The binder covers a patch of short β-strands and connecting loops on an autotransporter outer membrane beta-barrel domain-containing protein from Campylobacter hyointestinalis. The target sequence, which may be only part of that protein, is: MQNKSFKVIGNVGGGIKRFSLFSLVLCSALYSAEFTYNGTNGNGYLKQQQSGFDFILSDNITNGNKLTFNYNPNDSGVINPKQAFVVDVKTDKDVHNNTFTIINGKVAEYVYTASSERGKAYNNKLIINGGKLYDAMAGFSNYSDAHDNYVLVTGGIIEDTVFGANISGVD

The starting design is a minibinder of 80 residues: MEEYLKMLEEMLDEFEKLAKEKGFDEALAAKKGLSINIRVKVKGVVKISADISRSGKRIIISIEDLDTGDEVIAELDMSE

Backbone model:
């Protein structure tokens, strides 16, 4: 068997890859969540862990969720999560079409838009306009595929790593 | 943009070496996926995309500067 590896070289100026297409996205019959975290009122989405808090907007609704962080992380009384997810499911459900926007805030370890244990992660977006982050990714699947996820960075500080997507497990 | 391309090439070369030694799935587990280390105080608008197919043994990573339209793309295809 011949394995091939190559890297596509060069800058693609002028971007001819754009097109505009409206398509009907088949959404779940369940209700998606939309929430803006102001740094103090987590609305029950802050989950206390052994160390710190995880912010998890949804652990069951897999698509259409939108989370915004918009707060000054240095203000008195704010809670800066250790990790933050728009979607975190521990099942085989796909997670897709979720958006995390960070205007300002701080997350100490990992930022995910969407994470699934055994399902695919696709069409998830992480938009970083500001804030202080450590590791950040738009789509994660522990044991399946991740595709068509992206991170848009317009500002902020990212201290370690940015991924469009990641996968990590072995079945 | 050349800095980003060099980072992508080095990362995929390291992953490919490991995947040839241990197999694609074991390389993913050993690396806890793939990381692009971007230690930037961000200037401009940058889009970072990744497609990772375990079944297809294929990884595509792109970084695009949306102000200029310049884009770098790196792909590893270990299918077959």
């Amino acid at each position: 068997m011949q394995n091939k590896s190559f890297k596509v070289i060069g800058n693609v100026g002028g971007g001819i890859k754009r097109f505009s297409l409206f398509s009907l996205v088949l959404c779940s019959a369940l209700y998606s969540a939309e929430f803006t975290y102001n740094g103090t009122n987590g609305n029950g989405y802050l989950k206390q862990q052994q160390s710190g808090f995880d912010f998890i907007l949804s652990d069951n609704i897999t698509n259409g969720n939108k989370l915004t962080f918009n707060y000054n992380p240095n203000d008195s009384g704010v809670i800066n999560p250790k990790q933050a997810f728009v979607v975190d499911v521990k099942t085989d459900k796909d997670v897709h079409n979720n958006t995390f926007t960070i205007i300002n805030g701080k997350v100490a370890e990992y930022v995910y838009t969407a994470s699934s244990e055994r399902g695919k992660a696709y069409n998830n977006k992480l938009i970083i306009n500001g804030g202080k982050l450590y590791d950040a990714m738009a789509g994660f699947s522990n044991y399946s595929d991740a595709h068509d996820n992206y991170v848009l960075v317009t500002g902020g500080i990212i201290e370690d790593t940015v991924f469009g997507a990641n996968i990590s497990g072995v079945d | 943009m050349e800095e980003y391309l060099k980072m992508l090439e080095e990362m995929l070369d390291e992953f490919e070496k490991l995947a040839k030694e241990k197999g694609f799935d074991e390389a993913l587990a050993a690396k806890k996926g793939l990381s692009i280390n971007i230690r930037v105080k961000v200037k401009g608008v940058v889009k970072i995309s990744a497609d990772i197919s375990r079944s297809g043994k294929r990884i595509i990573i792109s970084i695009e500067d949306l102000d200029t339209g310049d884009e770098v793309i790196a792909e590893l295809d270990m299918s077959e």

Nothing here is measured in a lab: both the structures and the verdict on each change are computer predictions.

In the starting model, the binder's first strand pairs with the target's backbone between A146 and V153, while the preceding binder loop runs along target residues D160 to F163. Each mutant is built on the best design so far, called the baseline, and compared with it. Substitutions are always in the binder.

Problem: V40 sits in that binder loop and has no lasting contact with the target. What does V40->P do?

Solution: Predicted affinity stays about level, so the baseline is unchanged. The pose shifts, but proline finds no steady partner either. The loop seems to tolerate a stiffer residue here in this design.

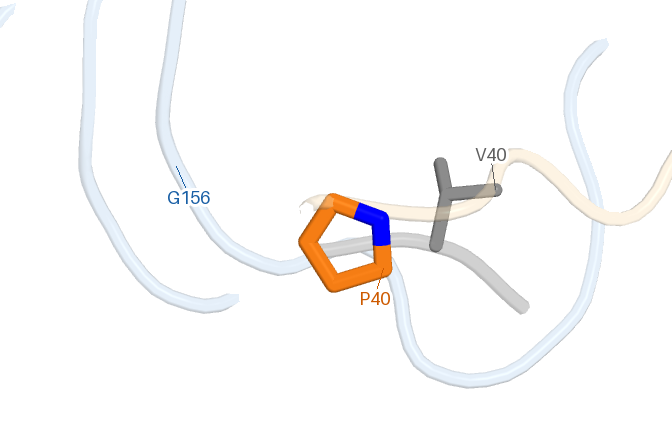
V40->P near target G156, with the old side chain in gray, the new one in orange and the target in blue. These views use one predicted model apiece and draw its polar contacts as dashes; some don't hold up in repeat predictions, and the text doesn't count them.

Problem: A50, in the binder's first strand, forms a backbone hydrogen bond with target N149 and rests against G164 and A165. How does A50->W fare?

Solution: Predicted affinity falls, and alanine stays. Tryptophan keeps the backbone bond but lies against target F163 and G164 in a shifted pose, where binder S55 gains a hydrogen bond to target D145. The large ring probably fits poorly in a space suited to a methyl group.

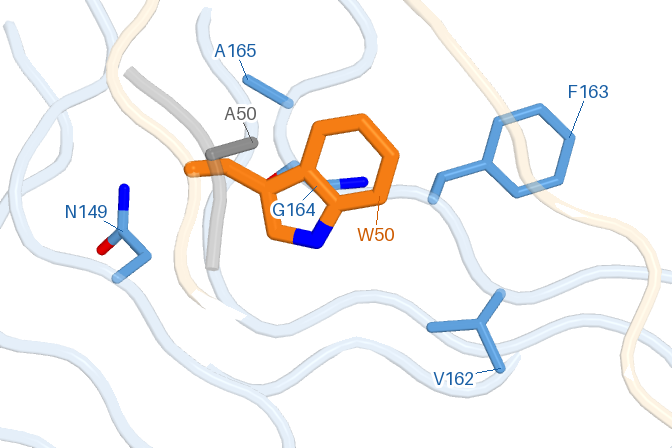
A50->W with target N149, V162, F163, G164 and A165.

Problem: Binder K47, in the same strand, leans on target Y150, and binder loop residue L66 grazes target L152. What comes of K47->P + L66->M?

Solution: Predicted affinity falls sharply, and the mutant cannot be placed reliably on the target. Proline lacks a backbone NH and tends to disrupt strands, which makes it the likelier culprit, though neither substitution is tested alone.

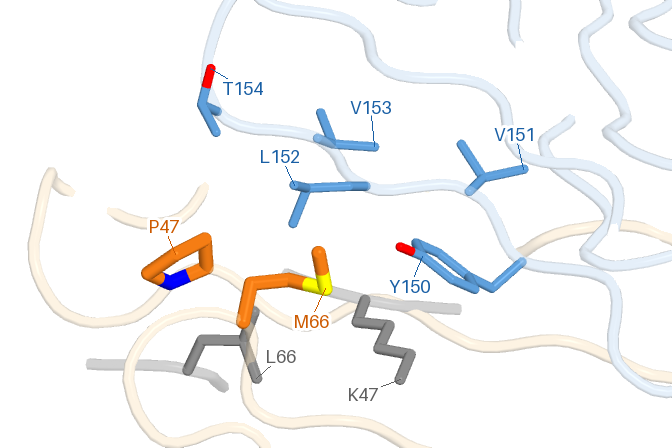
K47->P + L66->M laid onto the baseline pose, with target Y150 through T154.

Problem: Binder loop residue N37 only brushes target D160 and T161. What is the effect of N37->H?

Solution: There is little change in predicted affinity, and the baseline stands. In a shifted pose, histidine skims target I158, E159 and D160, apparently trading one marginal contact for another.

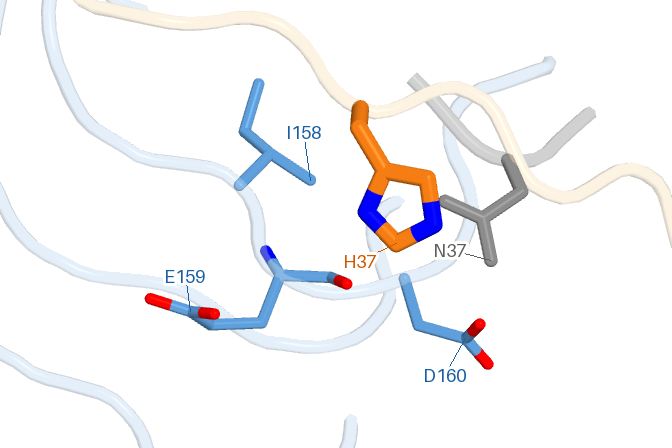
N37->H beside target I158, E159 and D160, with the old binder laid onto the new pose.

Problem: K20, on the binder's first helix, makes no steady contact with the target. What happens with K20->Y?

Solution: The mutant suffers a large fall in predicted affinity and has no dependable pose. The interface contacts do not explain why.

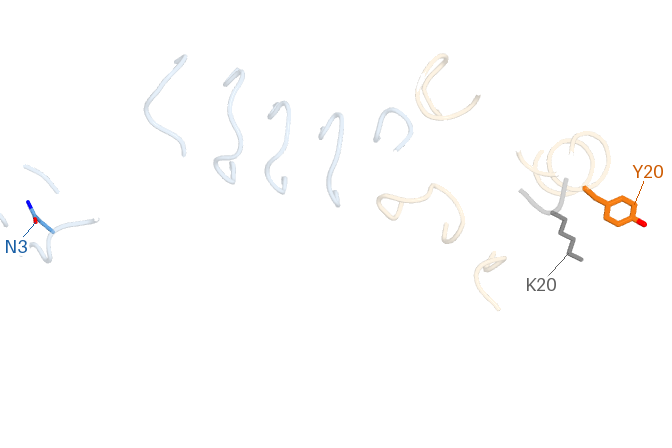
K20->Y near target N3.

Problem: D51, in the binder's first strand, rests on target H147 and hydrogen bonds to the backbone of target D148, close to that residue's own negative charge. Where does D51->L lead?

Solution: Predicted affinity falls steeply, leaving the binder's placement uncertain. Leucine removes the like-charge pairing, but its side chain cannot form the hydrogen bond. That polar link may be worth more than any repulsion costs.

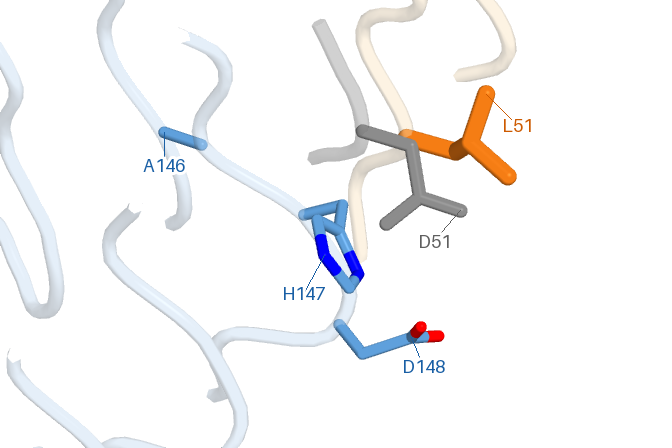
D51->L with target A146, H147 and D148.

Problem: V45, just before the binder's first strand, sits against target T154. How does V45->K compare?

Solution: Predicted affinity rises, and this mutant becomes the baseline. Lysine still touches T154, while the pose shifts and binder S49 meets target Y150. Lysine's long hydrocarbon stem may preserve the packing while its charged tip faces water.

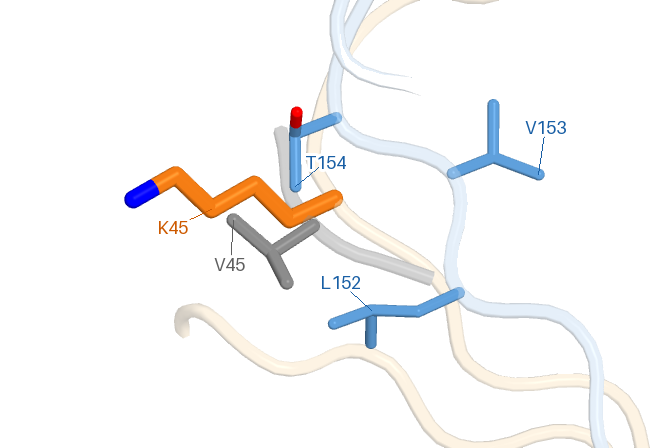
V45->K with target L152, V153 and T154.

Problem: Binder V46 pairs with the backbone of target V153 and also packs against that residue. Binder I48 pairs with target V151 and presses on V162. What does V46->Q + I48->Q bring?

Solution: It brings a large fall in predicted affinity, with no trustworthy pose. Glutamine could in principle make the same backbone bonds, so the likely trouble is putting polar side chains against the target's valines. The blame cannot be divided between the two positions.

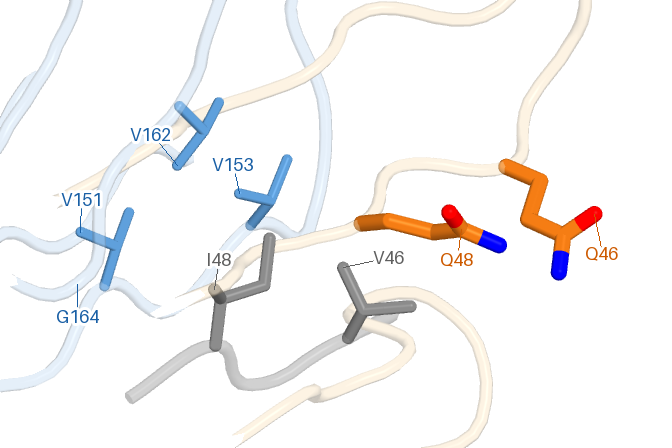
V46->Q + I48->Q laid onto the baseline pose, with target V151, V153, V162 and G164.

Problem: Binder K45 touches target T154. Binder R54, in the loop after the first strand, lies on target Y143, hydrogen bonds to the backbones of N142 and Y143, and bonds to D145 through its own backbone. What follows from K45->L + R54->K?

Solution: Predicted affinity falls a long way, and no reliable pose emerges. Lysine keeps arginine's charge but lacks its broad, flat group of hydrogen bond donors. That is a plausible cause, although the substitution at 45 could also contribute.

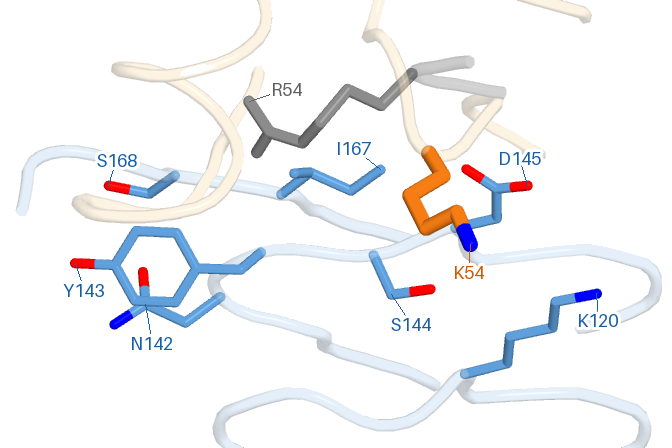
R54->K laid onto the baseline pose, with target residues including N142, Y143, S144 and D145.

Problem: G33, in the binder's second helix, lightly touches target N166 and I167, while binder K47 now lies across target Y150 and L152. How does G33->N + K47->Y turn out?

Solution: Predicted affinity falls heavily. Asparagine has no steady target contact, and tyrosine keeps only Y150. Binder L66 also loses target L152, though binder N37 gains a hydrogen bond to target T161. Uncovering L152 may be the cost, but neither substitution is isolated.

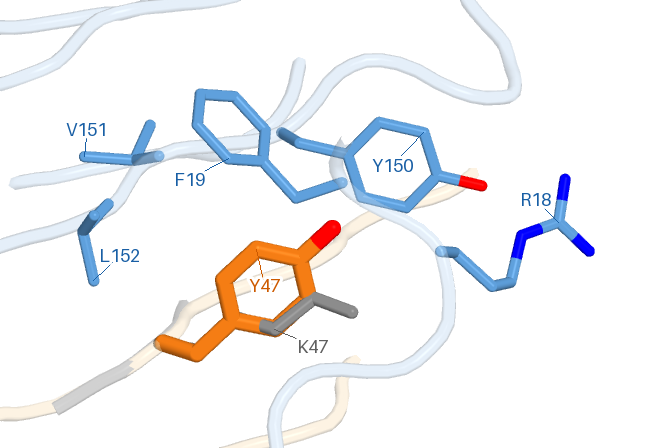
K47->Y with target R18, F19, Y150, V151 and L152, the old binder laid onto the new pose.

Problem: Binder loop residue S35 rests against target T161 and F163, and binder V46 both pairs with and leans on target V153. What about S35->G + V46->L?

Solution: Predicted affinity rises, and both substitutions join V45->K in the baseline. Glycine gives up serine's contacts, and leucine keeps just the backbone bond. The pose shifts, with binder R39 forming a salt bridge to target D160. A more flexible loop may settle more comfortably, but this pair alone cannot assign the credit.

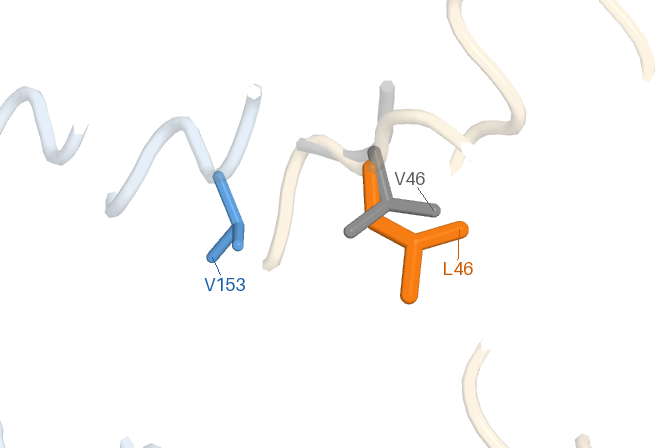
V46->L beside target V153.

Problem: Binder L46 holds target V153 through its backbone. What does the reversal L46->V do, with G35 left in place?

Solution: Predicted affinity holds roughly steady, and the baseline keeps leucine. Valine retains the bond and regains its packing against V153. Since the two residues perform alike, the preceding gain probably comes mainly from S35->G.

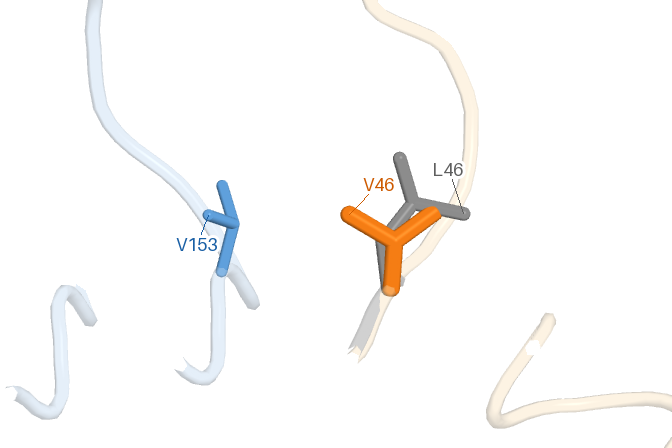
L46->V beside target V153, with the old binder laid onto the new pose.

Problem: Binder loop residue I36, originally paired with target V162, has no steady contact in this baseline. How does I36->L fare?

Solution: Predicted affinity hardly moves, so isoleucine stays. Leucine just reaches V162, and binder S49 loses its contact with target Y150. A swap between similar side chains seems to matter little at such a loosely engaged position.

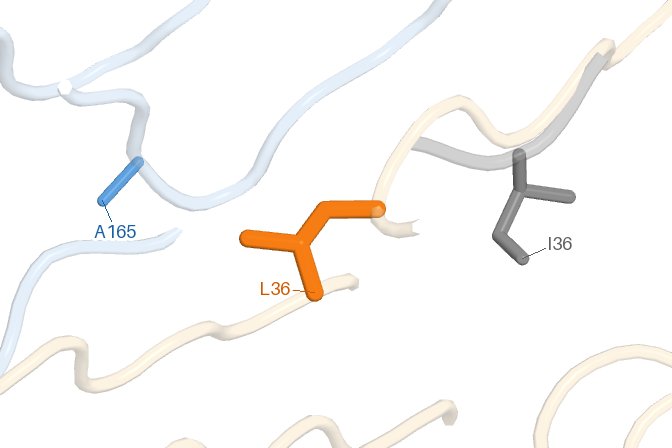
I36->L near target A165, with the old binder laid onto the new pose.

Problem: Binder L46 still makes its backbone bond with target V153. What is the effect of L46->F?

Solution: The mutant roughly matches the baseline in predicted affinity and is not carried forward. Phenylalanine makes the same bond, suggesting that this arrangement accepts hydrophobic side chains of several sizes.

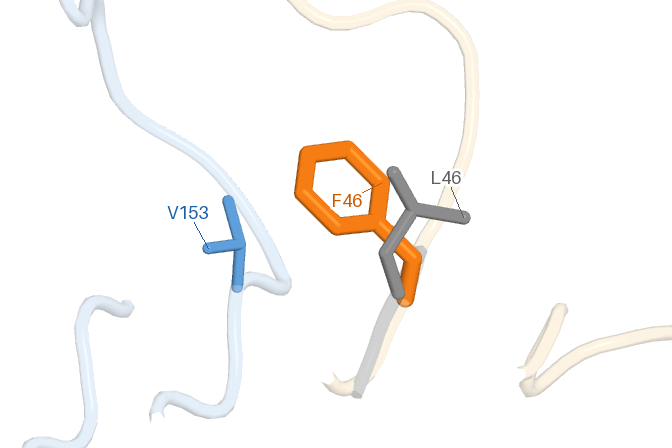
L46->F beside target V153.

Problem: Binder loop residue R39 forms a salt bridge with target D160. What happens with R39->G?

Solution: Predicted affinity rises sharply, making this the new baseline. Glycine itself only skims target T161, V162 and F163. However, binder V40 now pairs with the backbone of V162, and binder K31 hydrogen bonds to target N166 and the backbone of I167. Glycine's freedom probably lets the loop lie along the target strand in a way that outweighs the lost salt bridge.

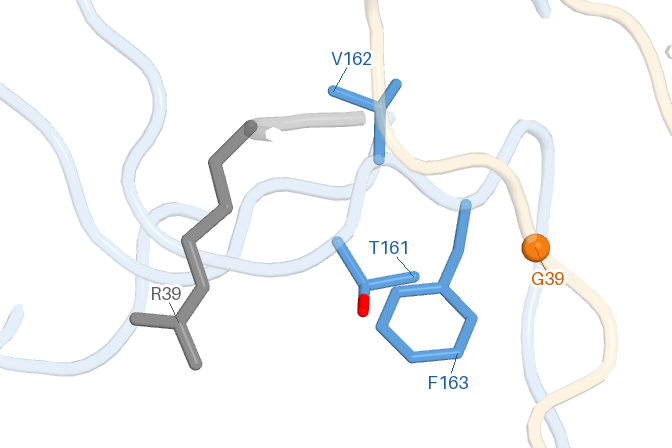
R39->G with target T161, V162 and F163, the old binder laid onto the new pose.

Problem: With G39 in place, binder L46 remains paired with target V153. What does L46->F do in this setting?

Solution: This time predicted affinity falls, and leucine stays. Phenylalanine keeps the bond and packs against V153, but the pose shifts. Binder N37, V40 and K41 lose their respective contacts with target F163, V162 and D160. Binder I36 and I38 instead pair with V162 and D160, as in the starting design, and N37 bonds to D160. The ring seems to push the loop back toward its old alignment, which could explain why it costs nothing noticeable before the V40 pairing exists.

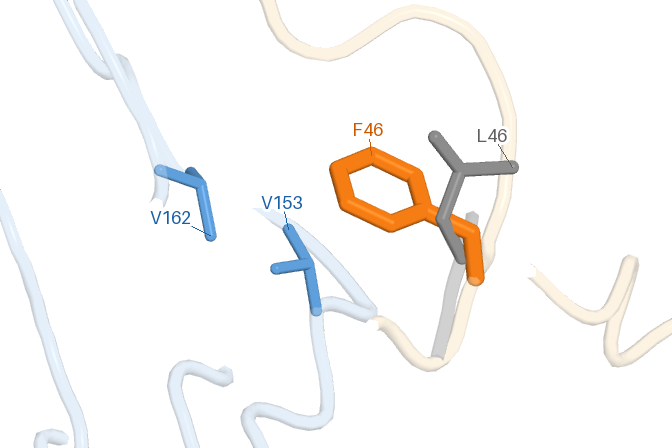
L46->F with target V153 and V162.

The best design overall carries S35->G + R39->G + V45->K + V46->L, with a confidently modelled interface and predicted affinity far above the start. Its sequence is: MEEYLKMLEEMLDEFEKLAKEKGFDEALAAKKGLGINIGVKVKGKLKISADISRSGKRIIISIEDLDTGDEVIAELDMSE

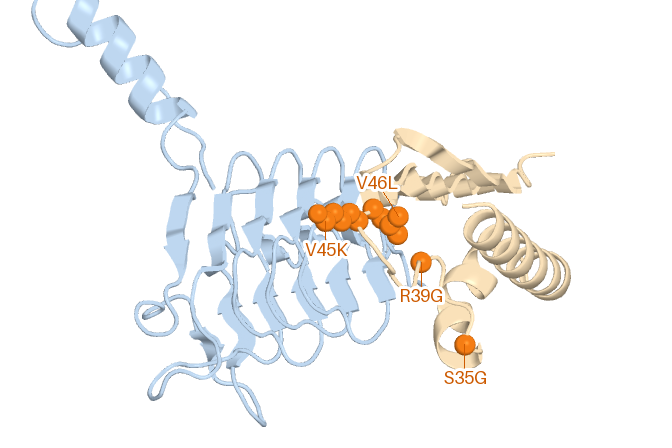
The final complex, with the target in pale blue, the binder in pale orange and the side chains that differ from the start as orange spheres.

The predictions favor a binder that meets this target backbone to backbone. Binder L46, I48 and I52 pair with target V153, V151 and A146, and binder V40 pairs with target V162. Hydrophobic side chains appear to suit binder positions 46 and 48, and position 50 does better with a small residue against target G164 and A165. Lysine is favored at 45, beside target T154, and is worth keeping at 47, where it covers target Y150 and shares L152 with binder L66.

At the polar end of the site, the predictions favor keeping binder D51 and R54, whose side chains hydrogen bond to the target's loop backbone, while binder K31 reaches target N166 and I167. In the binder's loop, glycine is favored at 39 and probably at 35, even at the price of side-chain contacts. The changes to avoid are tryptophan at 50, leucine at 51, tyrosine at 20, and phenylalanine at 46 once the loop has realigned. Proline or tyrosine at 47, glutamine at 46 and 48, and lysine at 54 also look unfavorable, though that evidence comes only from paired substitutions.